The target was the RelE/StbE replicon stabilization toxin from Euryarchaeota.

Target sequence: MSYEVYMLPKAKKKLDKFPDSHRIKQKLEELENFPNVRNVVRISENIYRMRIGDYRALFKVYEETSVIVVVNVDVRGRIYKGL

Starting nanobody, numbered sequentially along the chain: QVQLVESGGGPVEAGGSLRLSCAASGRDVSGYDLAWFRQAPGKEREFLSVLYLSSGRTSIADSVKGRFTMSRDPAKITVYLQMNGLKPEDTAVYYCAAVLPRLSRRSPRRLIVYDWGQGTQVTVSS

This is the structural model for those sequences.
């Protein structure tokens, strides 16, 4: 069973403004295959980080419902601001 | 919060047409996708269509495909539901909804609704 991947509205608004938004979206779609995805590290109990070139994405995993919610996308070094 | 204001409902004869509008506003409204649902008396809310704001693509329920079309005003956060060939069974309260944007290569199994509009009544007479 694969995960359904959603985004918080604030994360979506930021993502849409990046010049690389299409490439970032394609990489985030790979989270449907979680945990079998590359460039992912665990930050805490249900929070993970994915590296996408110079960008980072933070996401939460809800195993019970097979849902992933991308909570932030930003450039390296700024990803934890606003959490 | 997001604000959703539906309009365009009312009485219409069978075979007729109506165009519903949903004006969306508020903090972070552009980060949502927008959808139409309806609720007939005594029934649960039924999904009709969703418009993905980032791509402009739409998905429409099989039950109304060919009769209903969803579109948007490119200049503002307003979406429309064009309803043609209306039947008495289309009588319902029609709701606009703000839903969490979804990233998936597959058709969605569900929509996560953040907020609903107040609804607009459509009544189709025979």
């Amino acid at each position: 069973m694969s995960y359904e991947v959603y985004m918080l509205p604030k994360a979506k608004k930021k993502l849409d403004k990046f010049p690389d938004s299409h490439r970032i979206k394609q990489k985030l779609e790979e989270l449907e295959n979680f945990p079998n995805v590359r460039n992912v590290v665990r930050i805490s109990e249900n929070i993970y980080r994915m590296r996408i070139g110079d960008y980072r994405a933070l996401f939460k995993v809800y195993e019970e419902t097979s849902v992933i919610v991308v909570v932030n996308v930003d450039v390296r070094g700024r990803i934890y601001k606003g959490l | 919060q997001v604000q959703l204001v539906e309009s365009g409902g009312g009485p219409v004869e069978a075979g007729g047409s109506l165009r519903l509008s949903c004006a969306a506003s508020g903090r972070d409204v552009s980060g949502y996708d927008l959808a139409w649902f309806r609720q007939a008396p005594g029934k649960e809310r039924e999904f009709l269509s969703v418009l993905y704001l980032s791509s402009g693509r739409t998905s429409i329920a099989d039950s109304v495909k060919g009769r209903f079309t969803m579109s948007r005003d490119p200049a503002k956060i307003t979406v429309y539901l064009q309803m043609n060939g209306l039947k008495p069974e289309d009588t319902a309260v029609y709701y606009c909804a703000a839903v969490l944007p979804r990233l998936s290569r597959r058709s969605p199994r569900r929509l996560i609704v953040y907020d609903w509009g107040q609804g607009t009544q459509v009544t189709v007479s025979s």

Nothing was measured in the laboratory; all structures and effects on binding were computed.

Bearing the Tyr32Ile, Leu100Ile and Ser104Thr swaps, the binder was predicted to bind less strongly than the starting design, which remained the incumbent. Originally, binder Tyr32 rested against target Pro9, Leu100 against target Tyr6 and Pro9, and Ser104 hydrogen-bonded to target Glu32. The β-branched replacements may have fitted less well, but the variant could not be placed reliably.

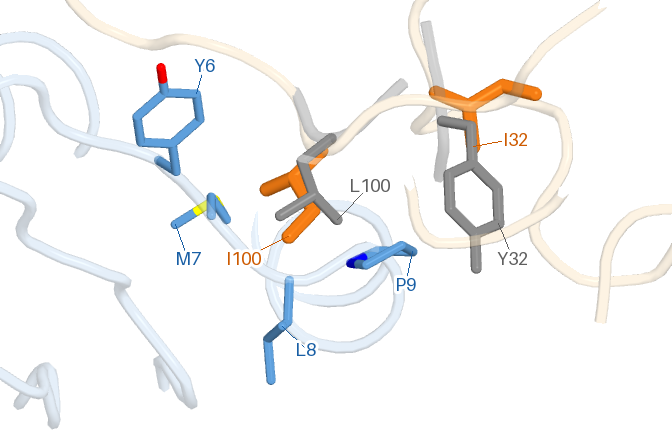
Leu100Ile and Tyr32Ile near target Tyr6 and Pro9, with old side chains gray, new ones orange and target residues blue. Here and below, any dashes link polar atoms that lie close in one sampled model; the text follows the consensus of the predictions, so the two can differ.

Against the incumbent, Ser104Ile with Arg106Met likely lost on predicted binding. Binder Ser104 and Arg106 had hydrogen-bonded to target Glu32 and Ser2, respectively. No dependable pose emerged, but hydrophobic side chains would be poor substitutes for these hydrogen-bond donors.

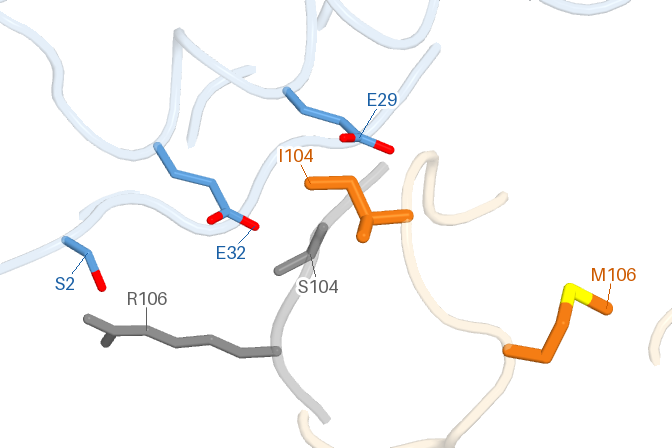
Ser104Ile and Arg106Met near target Ser2, Glu29 and Glu32.

In the Leu100Thr and Pro101Ala variant, modelled recognition of the target was far poorer. Binder Pro101 had formed a backbone hydrogen bond with target Met7 and touched Met7 and Lys12. Both swaps removed nonpolar surface, a possible cause, although the new contacts were uncertain.

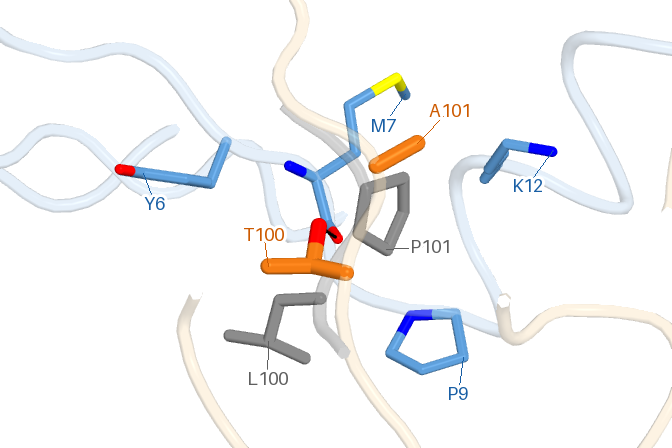
Leu100Thr and Pro101Ala beside target Tyr6, Met7, Pro9 and Lys12.

With Asp28Gln and Arg106Gln, the binder was expected to bind about as tightly, and the incumbent stayed. The glutamines only grazed the target, giving up a salt bridge to its Lys13 and a hydrogen bond to its Ser2. Neither interaction therefore appeared essential.

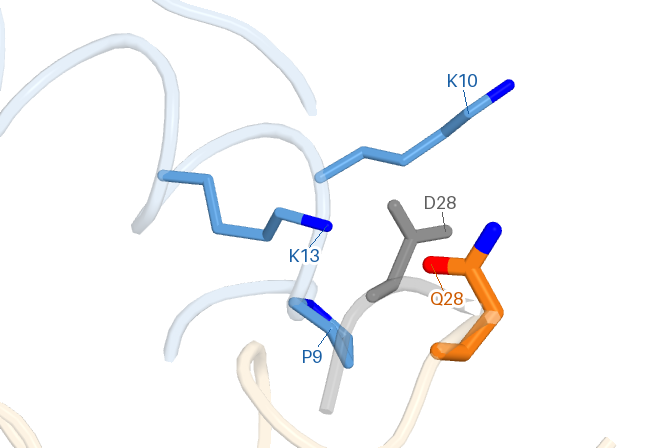
Asp28Gln near target Pro9, Lys10 and Lys13.

The computed effect of Leu103Trp with Arg106Tyr was to weaken binding. Binder Leu103 had paired its backbone with target Val5 and nestled among Val5, Met7 and Leu28. Tryptophan may have been too large for this hydrophobic patch, though no trustworthy pose showed it.

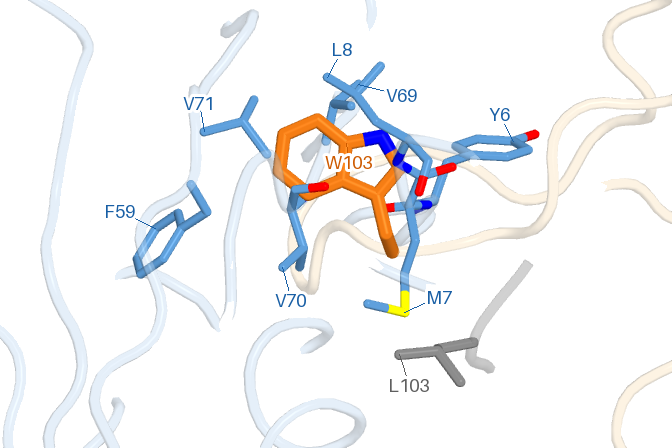
Leu103Trp laid onto the earlier design's pose, with target Tyr6, Met7, Leu8 and Phe59.

Carrying Arg102Gln, Leu103Phe and Arg105Gln, the binder was predicted to bind less strongly. Binder Arg102 had formed a salt bridge with target Glu4, and Arg105 had lain against target Glu29. The variant's placement was unresolved; losing positive charge near these glutamates and enlarging residue 103 were both plausible costs.

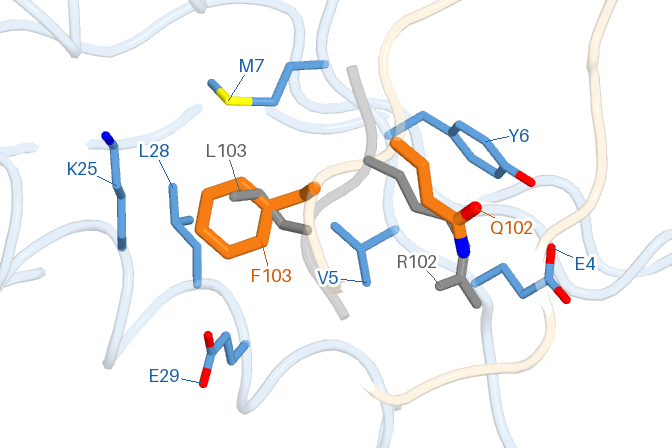
Leu103Phe and Arg102Gln among target Glu4, Val5, Tyr6, Met7 and Leu28.

Against the incumbent, Leu103Val with Arg110Ser likely tied on predicted binding, and neither swap was kept. Binder Val103 preserved the leucine's contacts and also touched target Glu29. Binder Ser110 kept the backbone hydrogen bond to target Tyr6 but lost the bond to Thr65, perhaps offset by a new one from the binder's Arg109 backbone to target Glu4.

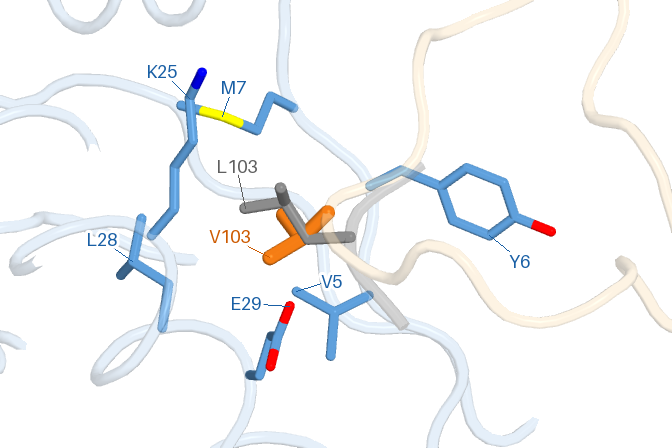
Leu103Val among target Val5, Met7, Leu28 and Glu29.

In the Ser54Asp and Pro101Ala variant, modelled recognition was far better, and it became the incumbent. Binder Ser54 had only brushed target Lys12, whereas aspartate formed salt bridges with target Lys12 and Lys25, despite the like charge of target Asp16 nearby. Binder Ala101 retained the backbone bond to target Met7 and the contact with Lys12. Charge pairing offered the readier explanation, but neither swap was tested alone.

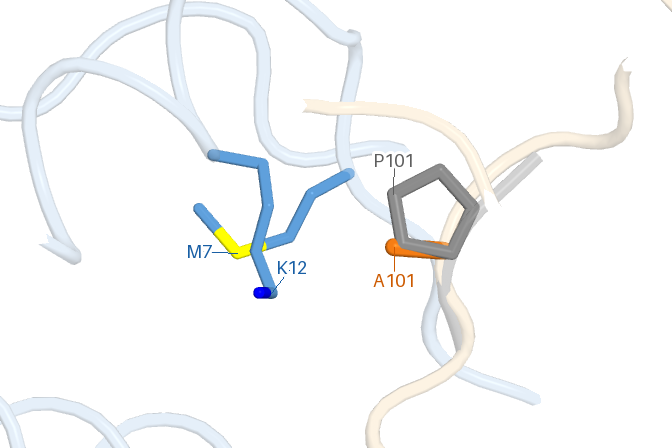
Pro101Ala beside target Met7 and Lys12.

With Gly31Ser and Leu103Ile, the binder was expected to bind less tightly than the new incumbent. Binder Ser31 settled against target Pro9 and Lys12, and Ile103 added contact with target Glu29. However, binder Asp28 left target Lys10 and Arg110 lost a salt bridge to target Glu4, which may have outweighed the gains.

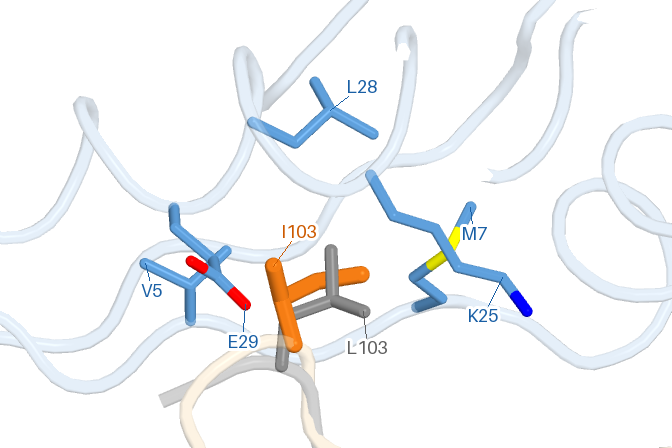
Leu103Ile among target Val5, Met7, Leu28 and Glu29.

What Leu100Asp and Ala101Tyr did to predicted binding was weaken it greatly. No reliable pose was found. The swaps put a charge where binder Leu100 had covered the ring of target Tyr6, and a large side chain beside target Lys12; either could have disturbed the backbone pairing with target Met7.

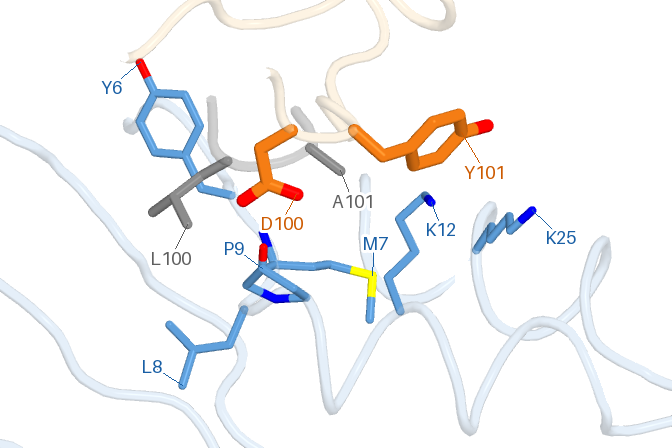
Leu100Asp and Ala101Tyr near target Tyr6, Met7 and Lys12.

Bearing Gly31Ser, Leu103Ile and Arg110His, the binder was predicted to bind less strongly. Binder Ser31 gained a hydrogen bond to the backbone of target Pro9, but Asp28 again left target Lys10. Binder His110 kept only the backbone bond to target Tyr6, without the arginine's links to Glu4 and Thr65. New contacts from binder Arg109 to target Ser2 and Glu4 apparently did not compensate.

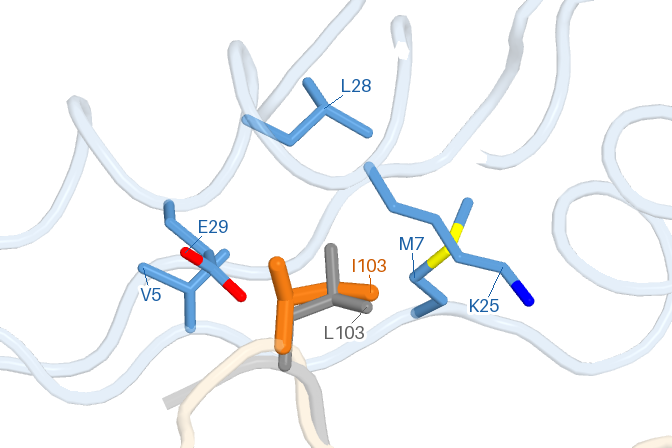
Leu103Ile beside target Val5, Met7, Lys25 and Leu28.

Against the incumbent, Leu103Ile with Ser104Gly likely tied on computed binding and was not adopted. Binder Ile103 held the hydrophobic patch, while Gly104 gave up the serine's hydrogen bond to the backbone of target Val5 and most of its contact with Glu32. Both swaps thus seemed tolerable.

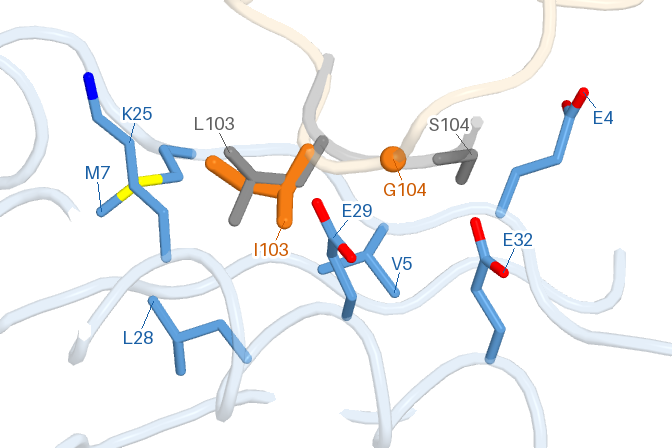
Leu103Ile and Ser104Gly near target Val5, Leu28 and Glu32.

In the Tyr32Leu and Leu103Asn variant, predicted recognition was far poorer. The pose was uncertain, but a polar amide would suit target Val5, Met7 and Leu28 badly. Removing the aromatic ring that lay against target Pro9 may also have contributed.

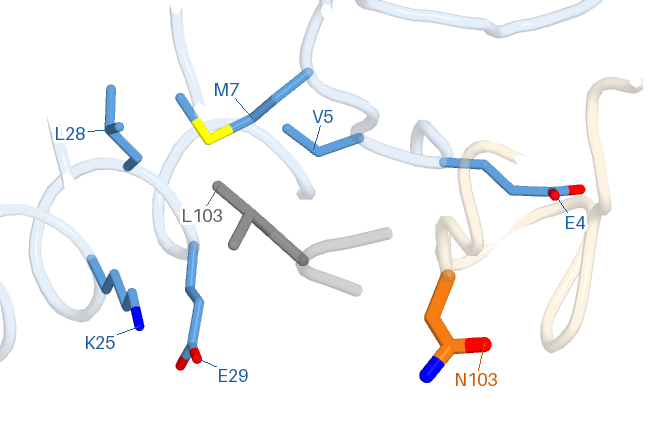
Leu103Asn laid onto the earlier design's pose, with target Val5, Met7 and Leu28.

With Gly31Ser, Ser104Gly and Arg110His, the binder was expected to bind less tightly. Binder His110 exchanged the salt bridge to target Glu4 for hydrogen bonding, and Gly104 made little contact. Binder Ser31 again bonded to target Pro9. Every variant containing Ser31 had fared worse and parted binder Asp28 from target Lys10, which implicated that swap without isolating it.

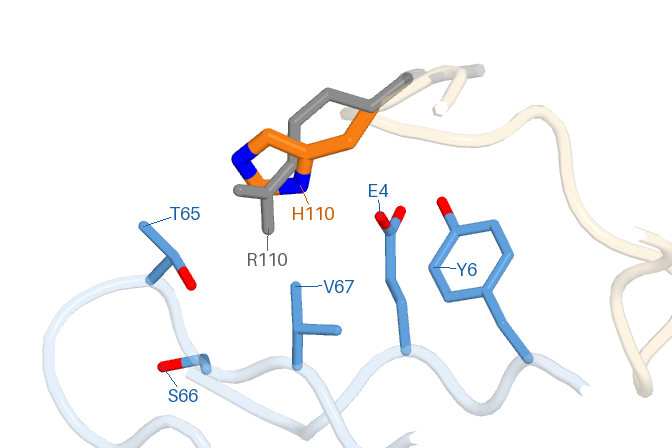
Arg110His near target Glu4, Tyr6 and Thr65.

The modelled effect of Asp28Glu, Tyr32His and Leu100Ile was to weaken binding greatly. The original binder residues had together covered target Tyr6, Pro9 and Lys10 and formed a salt bridge with Lys13. These fairly conservative swaps may have spoiled a close fit, but no credible pose showed how.

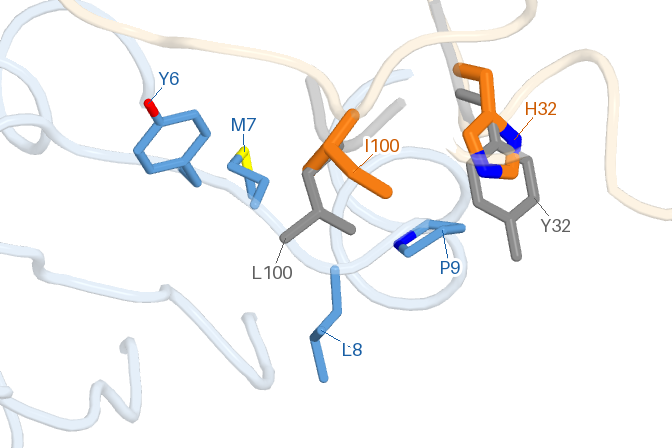
Leu100Ile and Tyr32His beside target Tyr6 and Pro9.

Bearing Arg110His and Tyr114Asp, the binder was predicted to bind more strongly, and both swaps were carried forward. Binder His110 retained only its backbone bond to target Tyr6, and residue 114 had no lasting target contact before or after. The backbone of binder Arg27 gained a hydrogen bond to target Lys13, but the contacts did not clearly explain the improvement.

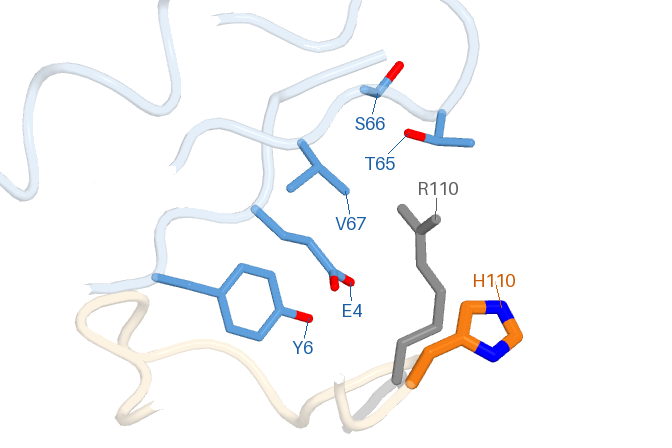
Arg110His beside target Glu4, Tyr6, Thr65 and Val67.

Against this incumbent, Ser30Gly, Arg57Ser and Ser104Gly together likely won on predicted binding, and all were kept. None of these positions more than grazed the target, before or after. Binder His110 gained packing and a hydrogen bond with target Glu4, while binder Asp28 and Arg105 lost salt bridges to target Lys13 and Glu29, respectively. These mixed changes left the gain unexplained.

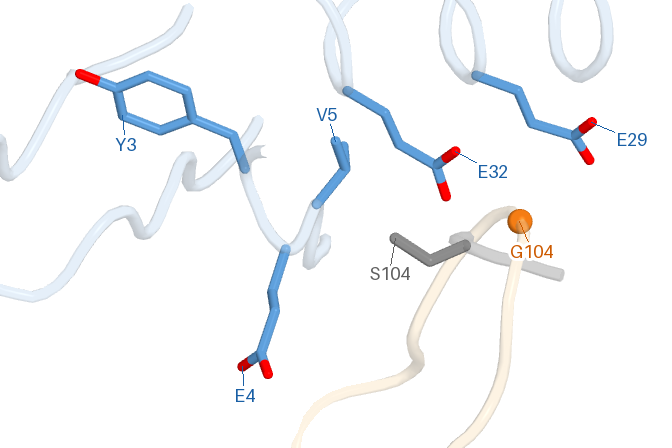
Ser104Gly near target Glu4, Val5, Glu29 and Glu32.

In the Tyr32Arg and Gly104His variant, computed recognition was far poorer. Binder Arg32 still touched target Pro9, and His104 added hydrogen bonds to target Glu29 and Glu32, although binder Arg27 lost its bond to target Lys13. The contacts did not account for so large a drop; arginine may have been a poor replacement for a ring near the target's lysine-rich helix.

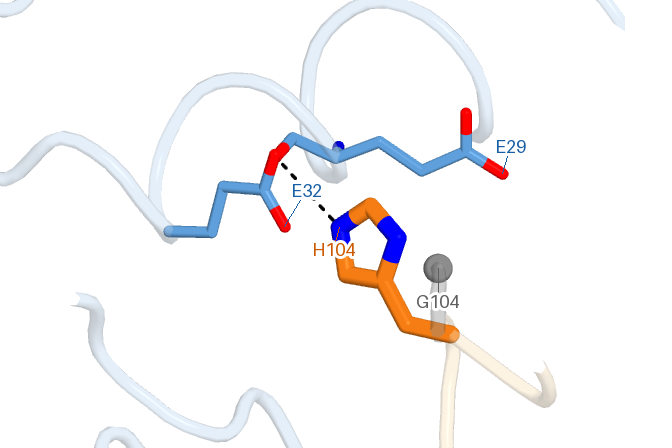
Gly104His beside target Glu29 and Glu32.

With Ala101Phe and Leu103Val, the binder was expected to bind about as tightly, so the incumbent stood. Both backbone hydrogen bonds persisted. Binder Phe101 added packing against target Met7 and Lys25, and Val103 against target Glu29, with no evident net benefit.

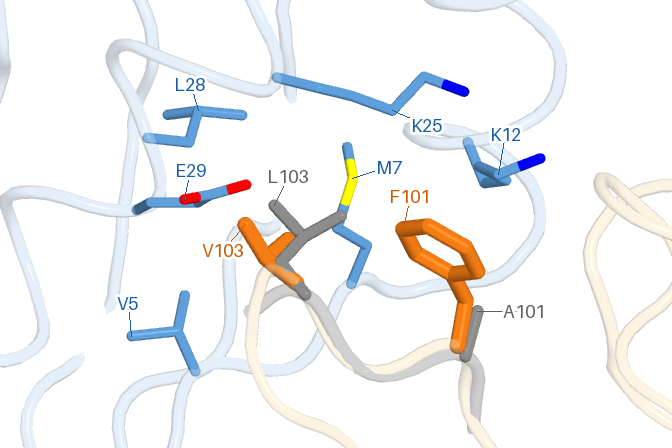
Leu103Val and Ala101Phe among target Val5, Met7, Lys12, Lys25 and Leu28.

The best design overall carried Ser30Gly, Ser54Asp, Arg57Ser, Pro101Ala, Ser104Gly, Arg110His and Tyr114Asp. It had a confidently modelled interface and was predicted to bind far better than the starting nanobody.

Final sequence: QVQLVESGGGPVEAGGSLRLSCAASGRDVGGYDLAWFRQAPGKEREFLSVLYLDSGSTSIADSVKGRFTMSRDPAKITVYLQMNGLKPEDTAVYYCAAVLARLGRRSPRHLIVDDWGQGTQVTVSS

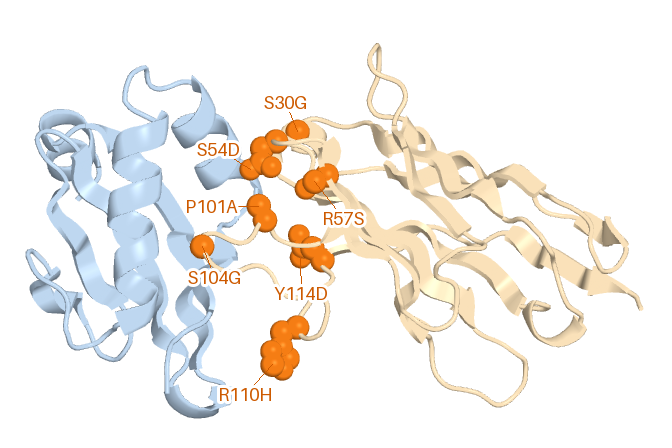
The whole final complex, with the target pale blue, the binder pale orange and side chains that differ from the start as orange spheres.

The predictions favored a binder whose CDR3 loop ran along the target's Glu4–Met7 strand, held by backbone hydrogen bonds from binder positions 101, 103 and 110. Position 103 suited a medium aliphatic side chain, whether leucine, isoleucine or valine, against target Val5, Met7 and Leu28. Binder Leu100 and Ile112 supplied nonpolar cover for target Tyr6, Arg102 a positive partner for target Glu4, and Tyr32 a ring against target Pro9. Binder position 101 accepted alanine or phenylalanine, 104 needed no side chain, and 110 did not require arginine. The largest predicted gain combined Ala101 with an acidic residue 54 facing target Lys12 and Lys25, although those salt bridges were not among the final model's contacts.

The predictions disfavored variants that replaced binder Tyr32 or Leu100, put serine at 31, or placed an aromatic or polar residue at 103. Because swaps always came in combination, each of these preferences remained an inference, and additional contacts alone were no reliable sign of tighter predicted binding.